Reading a nanobody interface, one mutation at a time

The target is a ribosomal protein/NADH dehydrogenase domain-containing protein from Saccharomycetales: MSTKLVLSKSLRELRFFFSQTGSESAAVKSFLNKEYKTIKDSNPHLPVLIRECSNISPALIMRFEKGVEVKKSLDKLTEEEISSVLTKAIN

The starting binder is a 117-residue nanobody (VHH): QLQLVESGGGLVQAGGSMRLSCAASGFTDETIVGWHRQAPGKQRELVAKILYEYTKYDDSVKGRFTISRDNTKNTVYLQMNSLKVEDTAVYYCAALDISYIPPRSYWGQGTQVTVSS

Predicted starting complex, target first:
């Protein structure tokens, strides 16, 4: 699970959004605490931006080549589901 | 609006099997689908859910129940084996569409499952 997480070469940027204090963001914060290093080590040239904002619903925005963006809610997801969303979206 | 229709419920003897179906107008990769149940006098509880190939089950049903989806039919199934009287409940299909921020939830009408001894 944490050994490698190689993402699509067409992926240009990841942006994680969450609130610092809301319970709805707990899974995404825990996921990032565990997996951020693995993501960066496996994809050293991929920008991964972490945006803490007040009163926002947690989300992931993936920017691909040609400016294509894909947005997914991370609210109500387990850490495992967040991982699956990230890895599945590369295809 | 996504509409969910459950079917397949009914009466079954303990130890038996039953398959529930949840048909929708359209499931996408952005839809987490699950089954919940509510027994008389109890709170509604998650039974199983599926996202892509990832599945999650309540501990009380692990090894006995299997959730699956058939995208060609826009249908999610719950195969229930080795049924126990304790499995008696109204079973509800639920969908969570994560393409919305915050996500949107949809619920079916429910189907009764009764397990007799």
């Amino acid at each position: 699970m944490s050994t490698k997480l190689v993402l699509s070469k067409s992926l240009r940027e990841l942006r994680f959004f969450f609130s610092q204090t809301g319970s709805e963001s707990a899974a995404v914060k825990s996921f990032l605490n565990k997996e951020y290093k693995t993501i960066k080590d496996s994809n050293p040239h991929l920008p991964v931006l972490i945006r803490e904002c007040s009163n926002i619903s947690p989300a992931l925005i993936m920017r691909f080549e040609k400016g294509v963006e894909v947005k997914k809610s991370l609210d109500k997801l387990t850490e495992e589901e967040i991982s699956s969303v990230l890895t599945k979206a590369i295809n | 609006q996504l509409q969910l229709v459950e079917s397949g419920g009914g009466l079954v003897q303990a130890g038996g099997s039953m398959r529930l179906s949840c048909a929708a107008s359209g499931f996408t990769d952005e839809t987490i689908v699950g089954w919940h149940r509510q027994a008389p006098g109890k709170q509604r509880e998650l039974v199983a859910k599926i996202l892509y190939e990832y599945t999650k089950y309540d501990d009380s049903v692990k090894g006995r129940f299997t959730i699956s989806r058939d995208n060609t039919k826009n249908t999610v199934y719950l195969q229930m084996n080795s049924l126990k009287v304790e499995d008696t409940a109204v079973y509800y299909c639920a969908a969570l569409d994560i393409s919305y921020i915050p996500p949107r939830s949809y619920w079916g009408q429910g189907t009764q499952v009764t397990v007799s001894s």

The site spans target strands (Ala59, Lys71 to Ser73), loops (Ser57, Asp75 to Thr78) and a helical face (Glu80, Glu81, Ser84, Val85, Lys88). Numbering runs sequentially along each chain and follows no antibody scheme. All structures and binding effects here are computed, not measured. Each mutant changes one binder residue in the running best, which is initially the starting design.

Mutant 1. Pro102, in the binder's CDR3 loop, only grazes target Ser57 and Asp75. Is P102A likely to make the binder stickier? Prediction: No, likely far less sticky. No reliable binding pose emerges. With so little contact to lose, the proline probably matters because its ring restrains the loop's backbone.

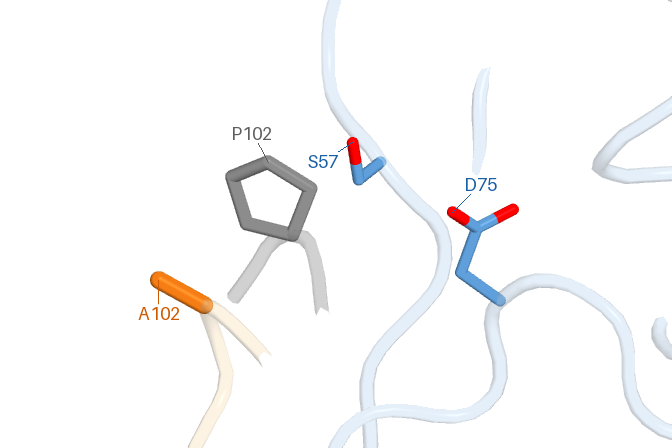
P102A beside target Ser57 and Asp75, with the old side chain gray, the new one orange and target residues blue. Here and below, any dashes link polar atoms that lie close in one sampled model; some don't hold up in repeat predictions, and the text doesn't count them.

Mutant 2. Consider P102N, which puts a polar amide at the same spot near target Ser57 and Asp75. Does it raise, lower or preserve binding? Prediction: Lowers it sharply. The binder's placement is again uncertain, suggesting that hydrogen-bonding ability cannot replace proline's shape.

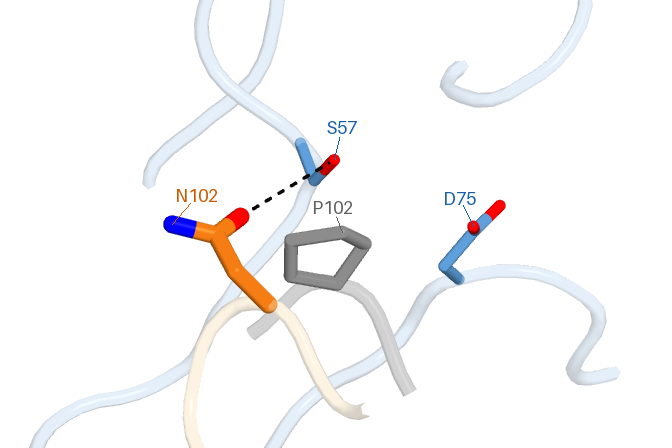
P102N beside target Ser57 and Asp75.

Mutant 3. Tyr52 in CDR2 rests against Ser84 and Lys88 of the target helix. Is Y52W an upgrade for binding? Prediction: No, it's a large downgrade. There is no dependable pose to inspect, though the larger ring system may fit the helix less well.

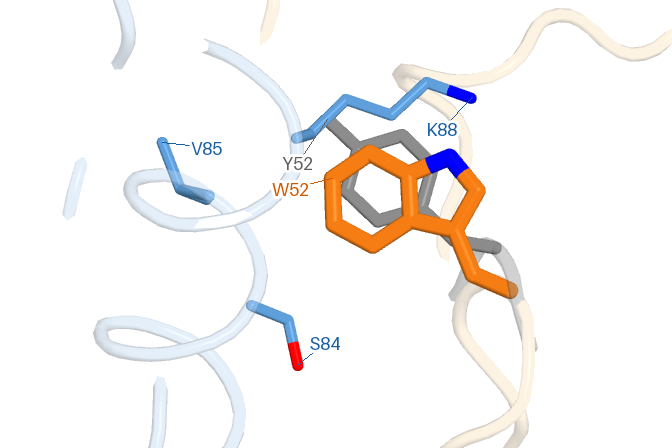
Y52W with target Ser84, Val85 and Lys88.

Mutant 4. Tyr54 in CDR2 lies against target Glu80 and Glu81. Suppose you need a binder at least as good as the running best. Does Y54R clear that bar? Prediction: No, it falls short. A positive charge seems a natural partner for glutamates, but the modelled complex is too uncertain to show any pairing or explain the loss.

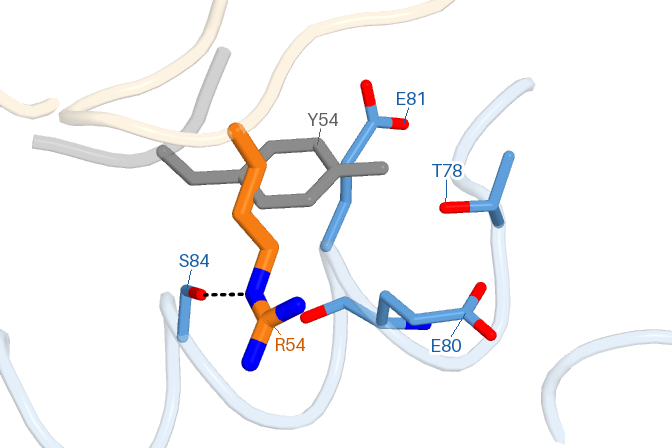
Y54R with target Thr78, Glu80, Glu81 and Ser84.

Mutant 5. Ile98 in CDR3 touches target Ser73 and Leu77, and its backbone hydrogen-bonds to that of Ser73. Is I98W likely to make the binder stickier? Prediction: No, likely much less sticky. No convincing arrangement appears. Tryptophan may be too bulky where the two backbones meet.

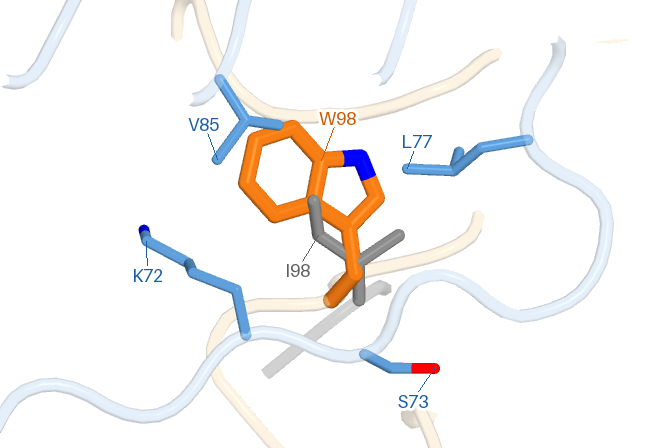
I98W with target Lys72, Ser73, Leu77 and Val85.

Mutant 6. Consider P103H, which replaces a CDR3 proline seated on target Ser73 and Asp75. Does it raise, lower or preserve binding? Prediction: Lowers it greatly. The new contacts cannot be placed with confidence, but histidine's larger ring plausibly crowds this spot.

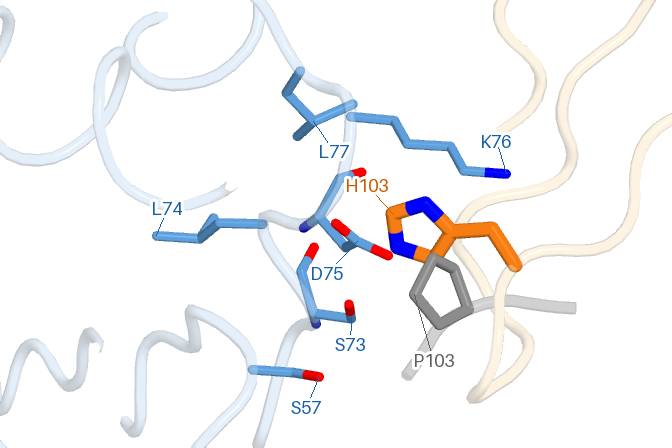
P103H with target Ser57 and Ser73 through Leu77.

Mutant 7. Glu30 in CDR1 leans on target Lys72 and forms a salt bridge with it. Is E30D an upgrade over the running best? Prediction: Yes, it's a large upgrade. Aspartate keeps both interactions, and binder Lys49 now nestles against its salt-bridge partner, target Glu81. The shorter side chain may hold the charge pair with less flexibility, though the contacts hardly explain so large a gain. E30D is carried forward.

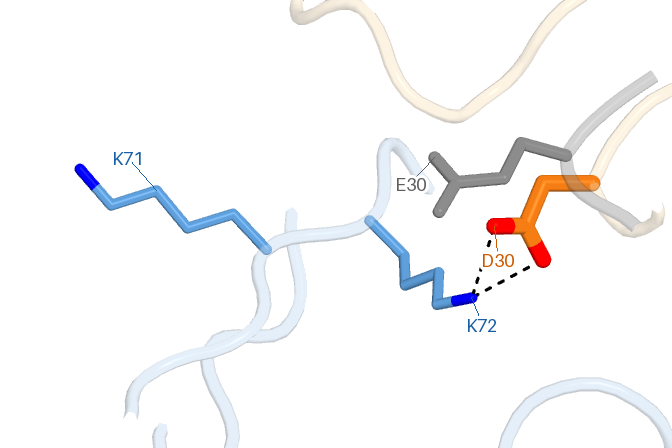
E30D with target Lys71 and Lys72.

Mutant 8. I98V trims a carbon from the CDR3 side chain lying on target Ser73 and Leu77. Does this mutant at least match the new running best? Prediction: No, it falls short. Valine keeps the same partners and the backbone hydrogen bond, so any difference is subtle; perhaps it fills the space less snugly.

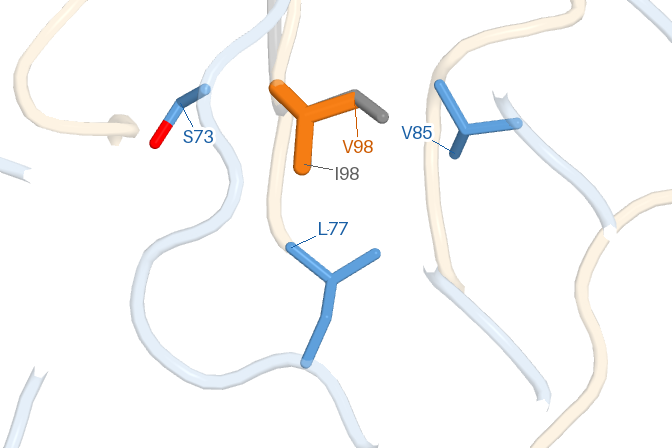
I98V with target Ser73, Leu77 and Val85.

Mutant 9. In the running best, binder Tyr52 covers target Ser84, Val85 and Lys88. Is Y52E likely to make the binder stickier? Prediction: No, likely less sticky. Glutamate forms a salt bridge with Lys88 but leaves Ser84 and Val85. Binder Lys49 gains a hydrogen bond to the target's Lys76 backbone and binder Tyr54 reaches Ser84, yet both lose packing against target Glu81. The charge pair apparently cannot repay the loss of the ring.

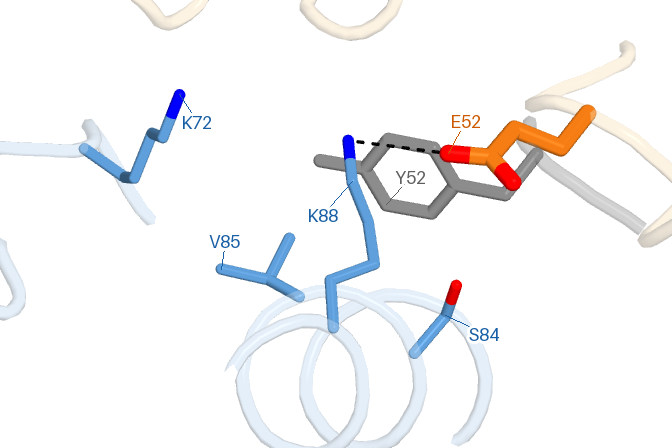
Y52E with target Lys72, Ser84, Val85 and Lys88.

Mutant 10. Consider Y52W again, now alongside E30D, replacing the tyrosine over target Ser84, Val85 and Lys88. Does it raise, lower or preserve binding? Prediction: Lowers it. Tryptophan keeps those partners, binder Glu53 gains a salt bridge to Lys88, and binder Tyr54 meets Ser84. However, binder Lys49 and Tyr54 again lose packing against target Glu81, suggesting that tyrosine better accommodates its CDR2 neighbors.

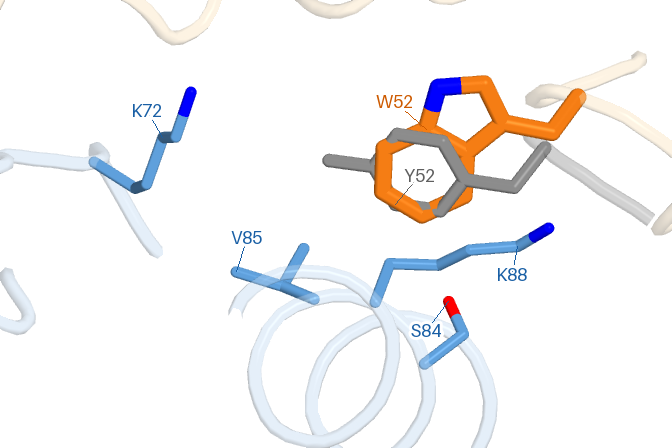
Y52W with target Lys72, Ser84, Val85 and Lys88.

Mutant 11. Binder Pro103 still sits on target Ser73 and Asp75. Is P103S an upgrade for binding? Prediction: Yes, it's an upgrade. Serine's backbone hydrogen-bonds to both residues, and its hydroxyl bonds to Asp75. Binder Ile98 takes up contact with target Lys72 as binder Ile101 loses it, and binder Ile32 eases off target Leu77. Unlike proline, serine offers a backbone NH and a small polar side chain, which probably suit this polar patch. P103S joins the running best.

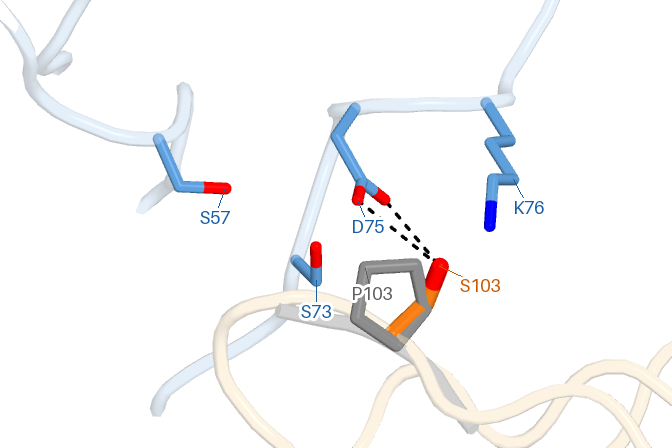
P103S with target Ser57, Ser73, Asp75 and Lys76.

Mutant 12. Ile101 in CDR3 contacts target Ala59 and Ser73. You need binding at least as good as the running best. Does I101V deliver? Prediction: Yes, it roughly matches it. Valine keeps both contacts and adds target Lys71, so a smaller branched side chain seems sufficient. With no clear gain, isoleucine stays.

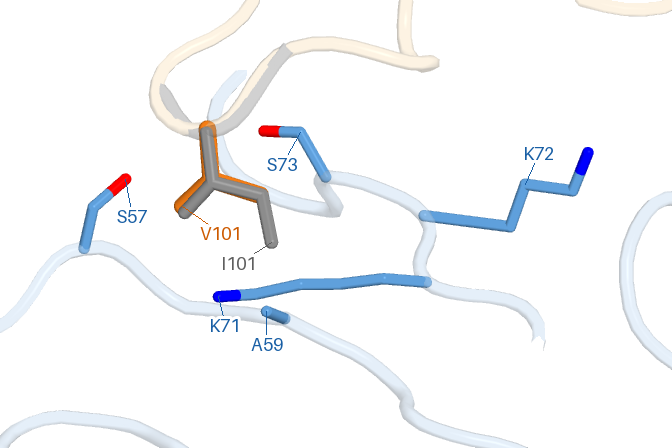
I101V with target Ala59, Lys71 and Ser73.

Mutant 13. Binder Pro102 now brushes target Ser57, Ser73 and Asp75. Is P102R likely to make the binder stickier? Prediction: No, likely far less sticky. Arginine touches the same residues just as lightly. The backbone of binder Tyr100 gains a hydrogen bond to Ser73, but binder Ile98 and Ile101 lose their packing against target Lys72 and Ser73, respectively. As with alanine and asparagine, the likely cost is loop shape.

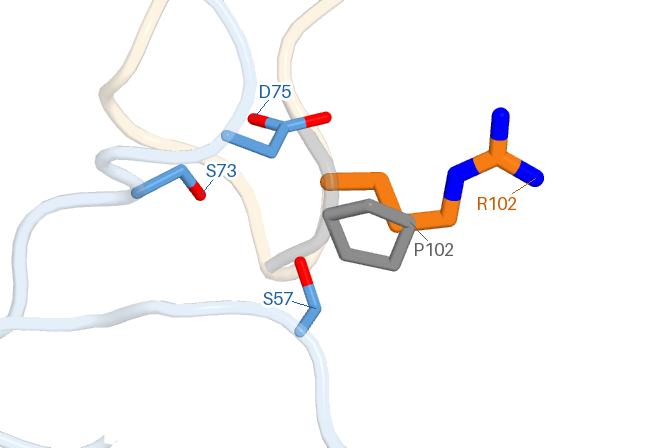
P102R with target Ser57, Ser73 and Asp75.

Mutant 14. Consider S105Q, at a CDR3 serine that just reaches target Lys76. Does it raise, lower or preserve binding? Prediction: Preserves it. Glutamine finds no lasting target contact, and there was probably little to lose. Serine is retained.

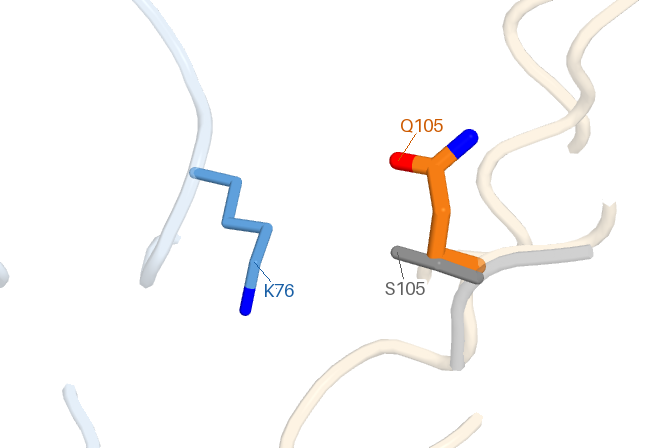
S105Q beside target Lys76.

Mutant 15. Binder Ile98 now fits against target Lys72, Ser73 and Leu77, with its backbone bonded to that of Ser73. Is I98S an upgrade? Prediction: No, it's a steep downgrade. Serine keeps only the Ser73 interactions. The binder shifts, and its Tyr52 and Tyr54 lose target Val85 and Glu81, respectively. Together with tryptophan and valine, this points to a need for a hydrophobic side chain of isoleucine's size.

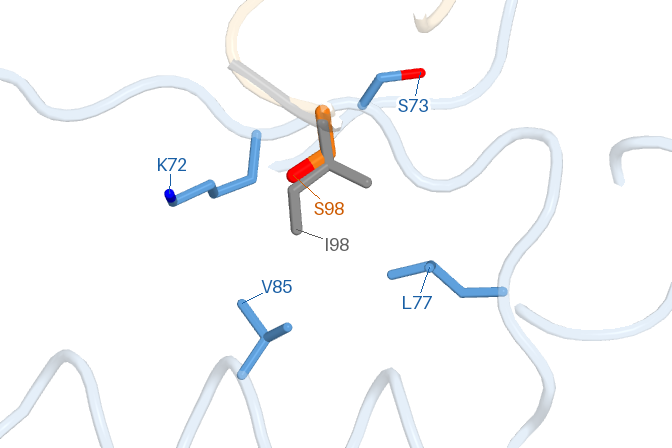
I98S with target Lys72, Ser73, Leu77 and Val85.

Mutant 16. Ser99 in CDR3 makes glancing contact with target Lys71. Does S99Q clear the bar set by the running best? Prediction: Yes, it about matches it. Glutamine also only skims Lys71, suggesting a peripheral position. The mutation is not kept.

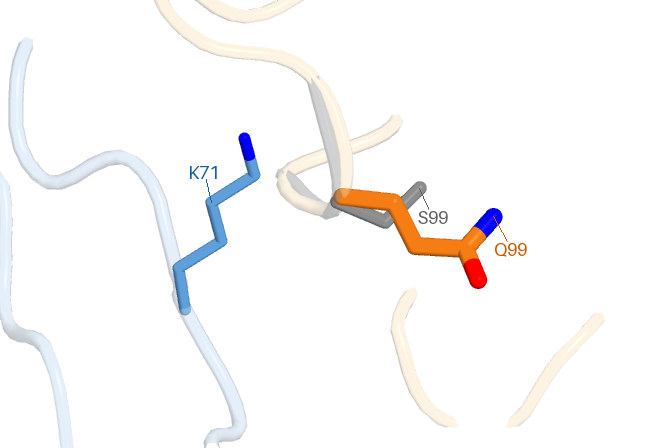
S99Q beside target Lys71.

Mutant 17. Ile32 in CDR1 scarcely reaches target Leu77 and Glu81. Is I32R likely to make the binder stickier? Prediction: Yes, likely stickier. Arginine lies along Glu81, forms a salt bridge with it, and hydrogen-bonds to the backbone of target Lys76. Its length and positive charge appear to engage polar groups that isoleucine could not. I32R is carried forward.

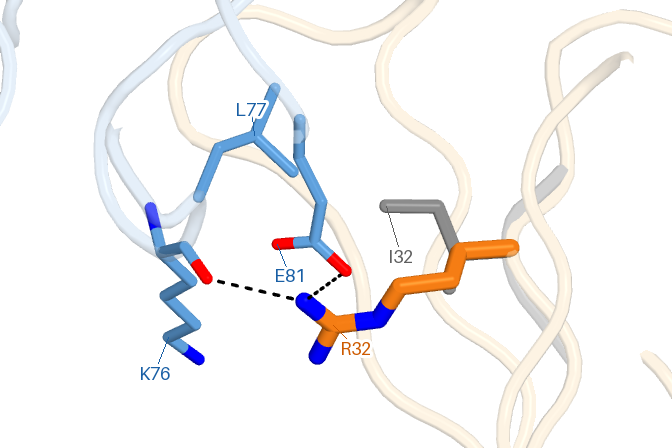
I32R with target Lys76, Leu77 and Glu81.

Mutant 18. Consider Y54N, which removes the CDR2 ring resting on target Glu80 and Glu81. Does it raise, lower or preserve binding? Prediction: Preserves it. Asparagine only grazes those residues and target Ser84, and binder Lys49 loses packing against Glu81. The ring seems dispensable here, so the earlier loss with Y54R may reflect arginine itself. Tyrosine stays.

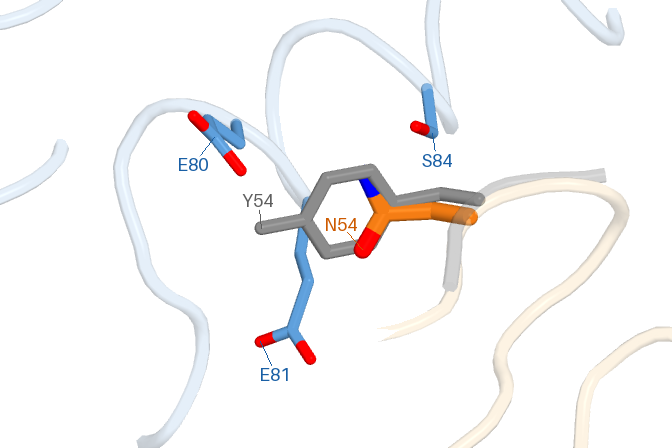
Y54N with target Glu80, Glu81 and Ser84.

Mutant 19. Leu96 in CDR3 presses against target Lys76. Is L96T an upgrade for binding? Prediction: No, it's a sideways move. Threonine maintains the contact, which apparently does not require a large hydrophobic side chain. The running best is unchanged.

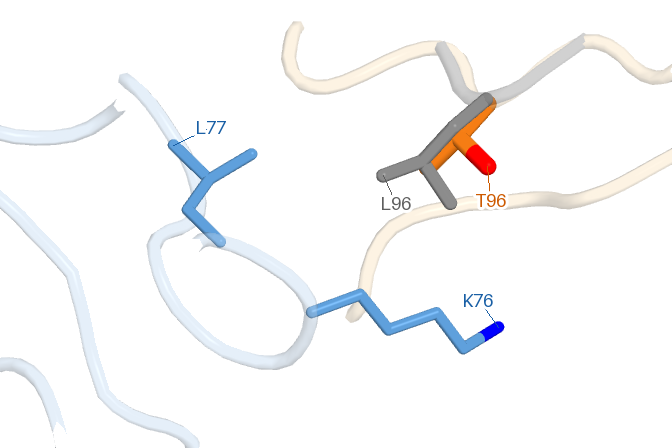
L96T with target Lys76 and Leu77.

The best design of the series combines E30D, I32R and P103S. It is predicted to bind far better than the start, and its interface is modelled with confidence.

Its sequence is: QLQLVESGGGLVQAGGSMRLSCAASGFTDDTRVGWHRQAPGKQRELVAKILYEYTKYDDSVKGRFTISRDNTKNTVYLQMNSLKVEDTAVYYCAALDISYIPSRSYWGQGTQVTVSS

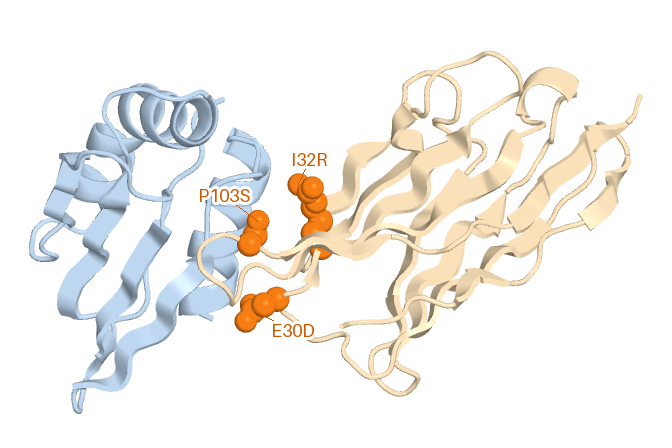
The whole final complex, with the target pale blue, the binder pale orange and side chains that differ from the start as orange spheres.

So what does this target want from a binder? Along the target strand and loop from Lys72 to Leu77, the predictions favor a closely fitted CDR3. That means isoleucine at binder position 98, paired backbone to backbone with target Ser73, proline at 102, probably for shape, and a small polar serine at 103 to hydrogen-bond with target Ser73 and Asp75.

Around that core, the predictions favor complementary charges in CDR1: a short acid at binder position 30 for target Lys72, and arginine at 32 for target Glu81. Binder Lys49 and Leu51 also contact Glu81, though no mutant tests them. Tyrosine is preferred at binder position 52, covering Ser84, Val85 and Lys88 on the target helix.

Binder positions 54, 96, 99, 101 and 105 each accept a substitution with little predicted effect. The predictions argue against replacing the binder's Pro102, shrinking or enlarging its Ile98, and placing histidine at 103 or arginine at 54. They also disfavor glutamate or tryptophan at 52, even when the exchange brings a new salt bridge.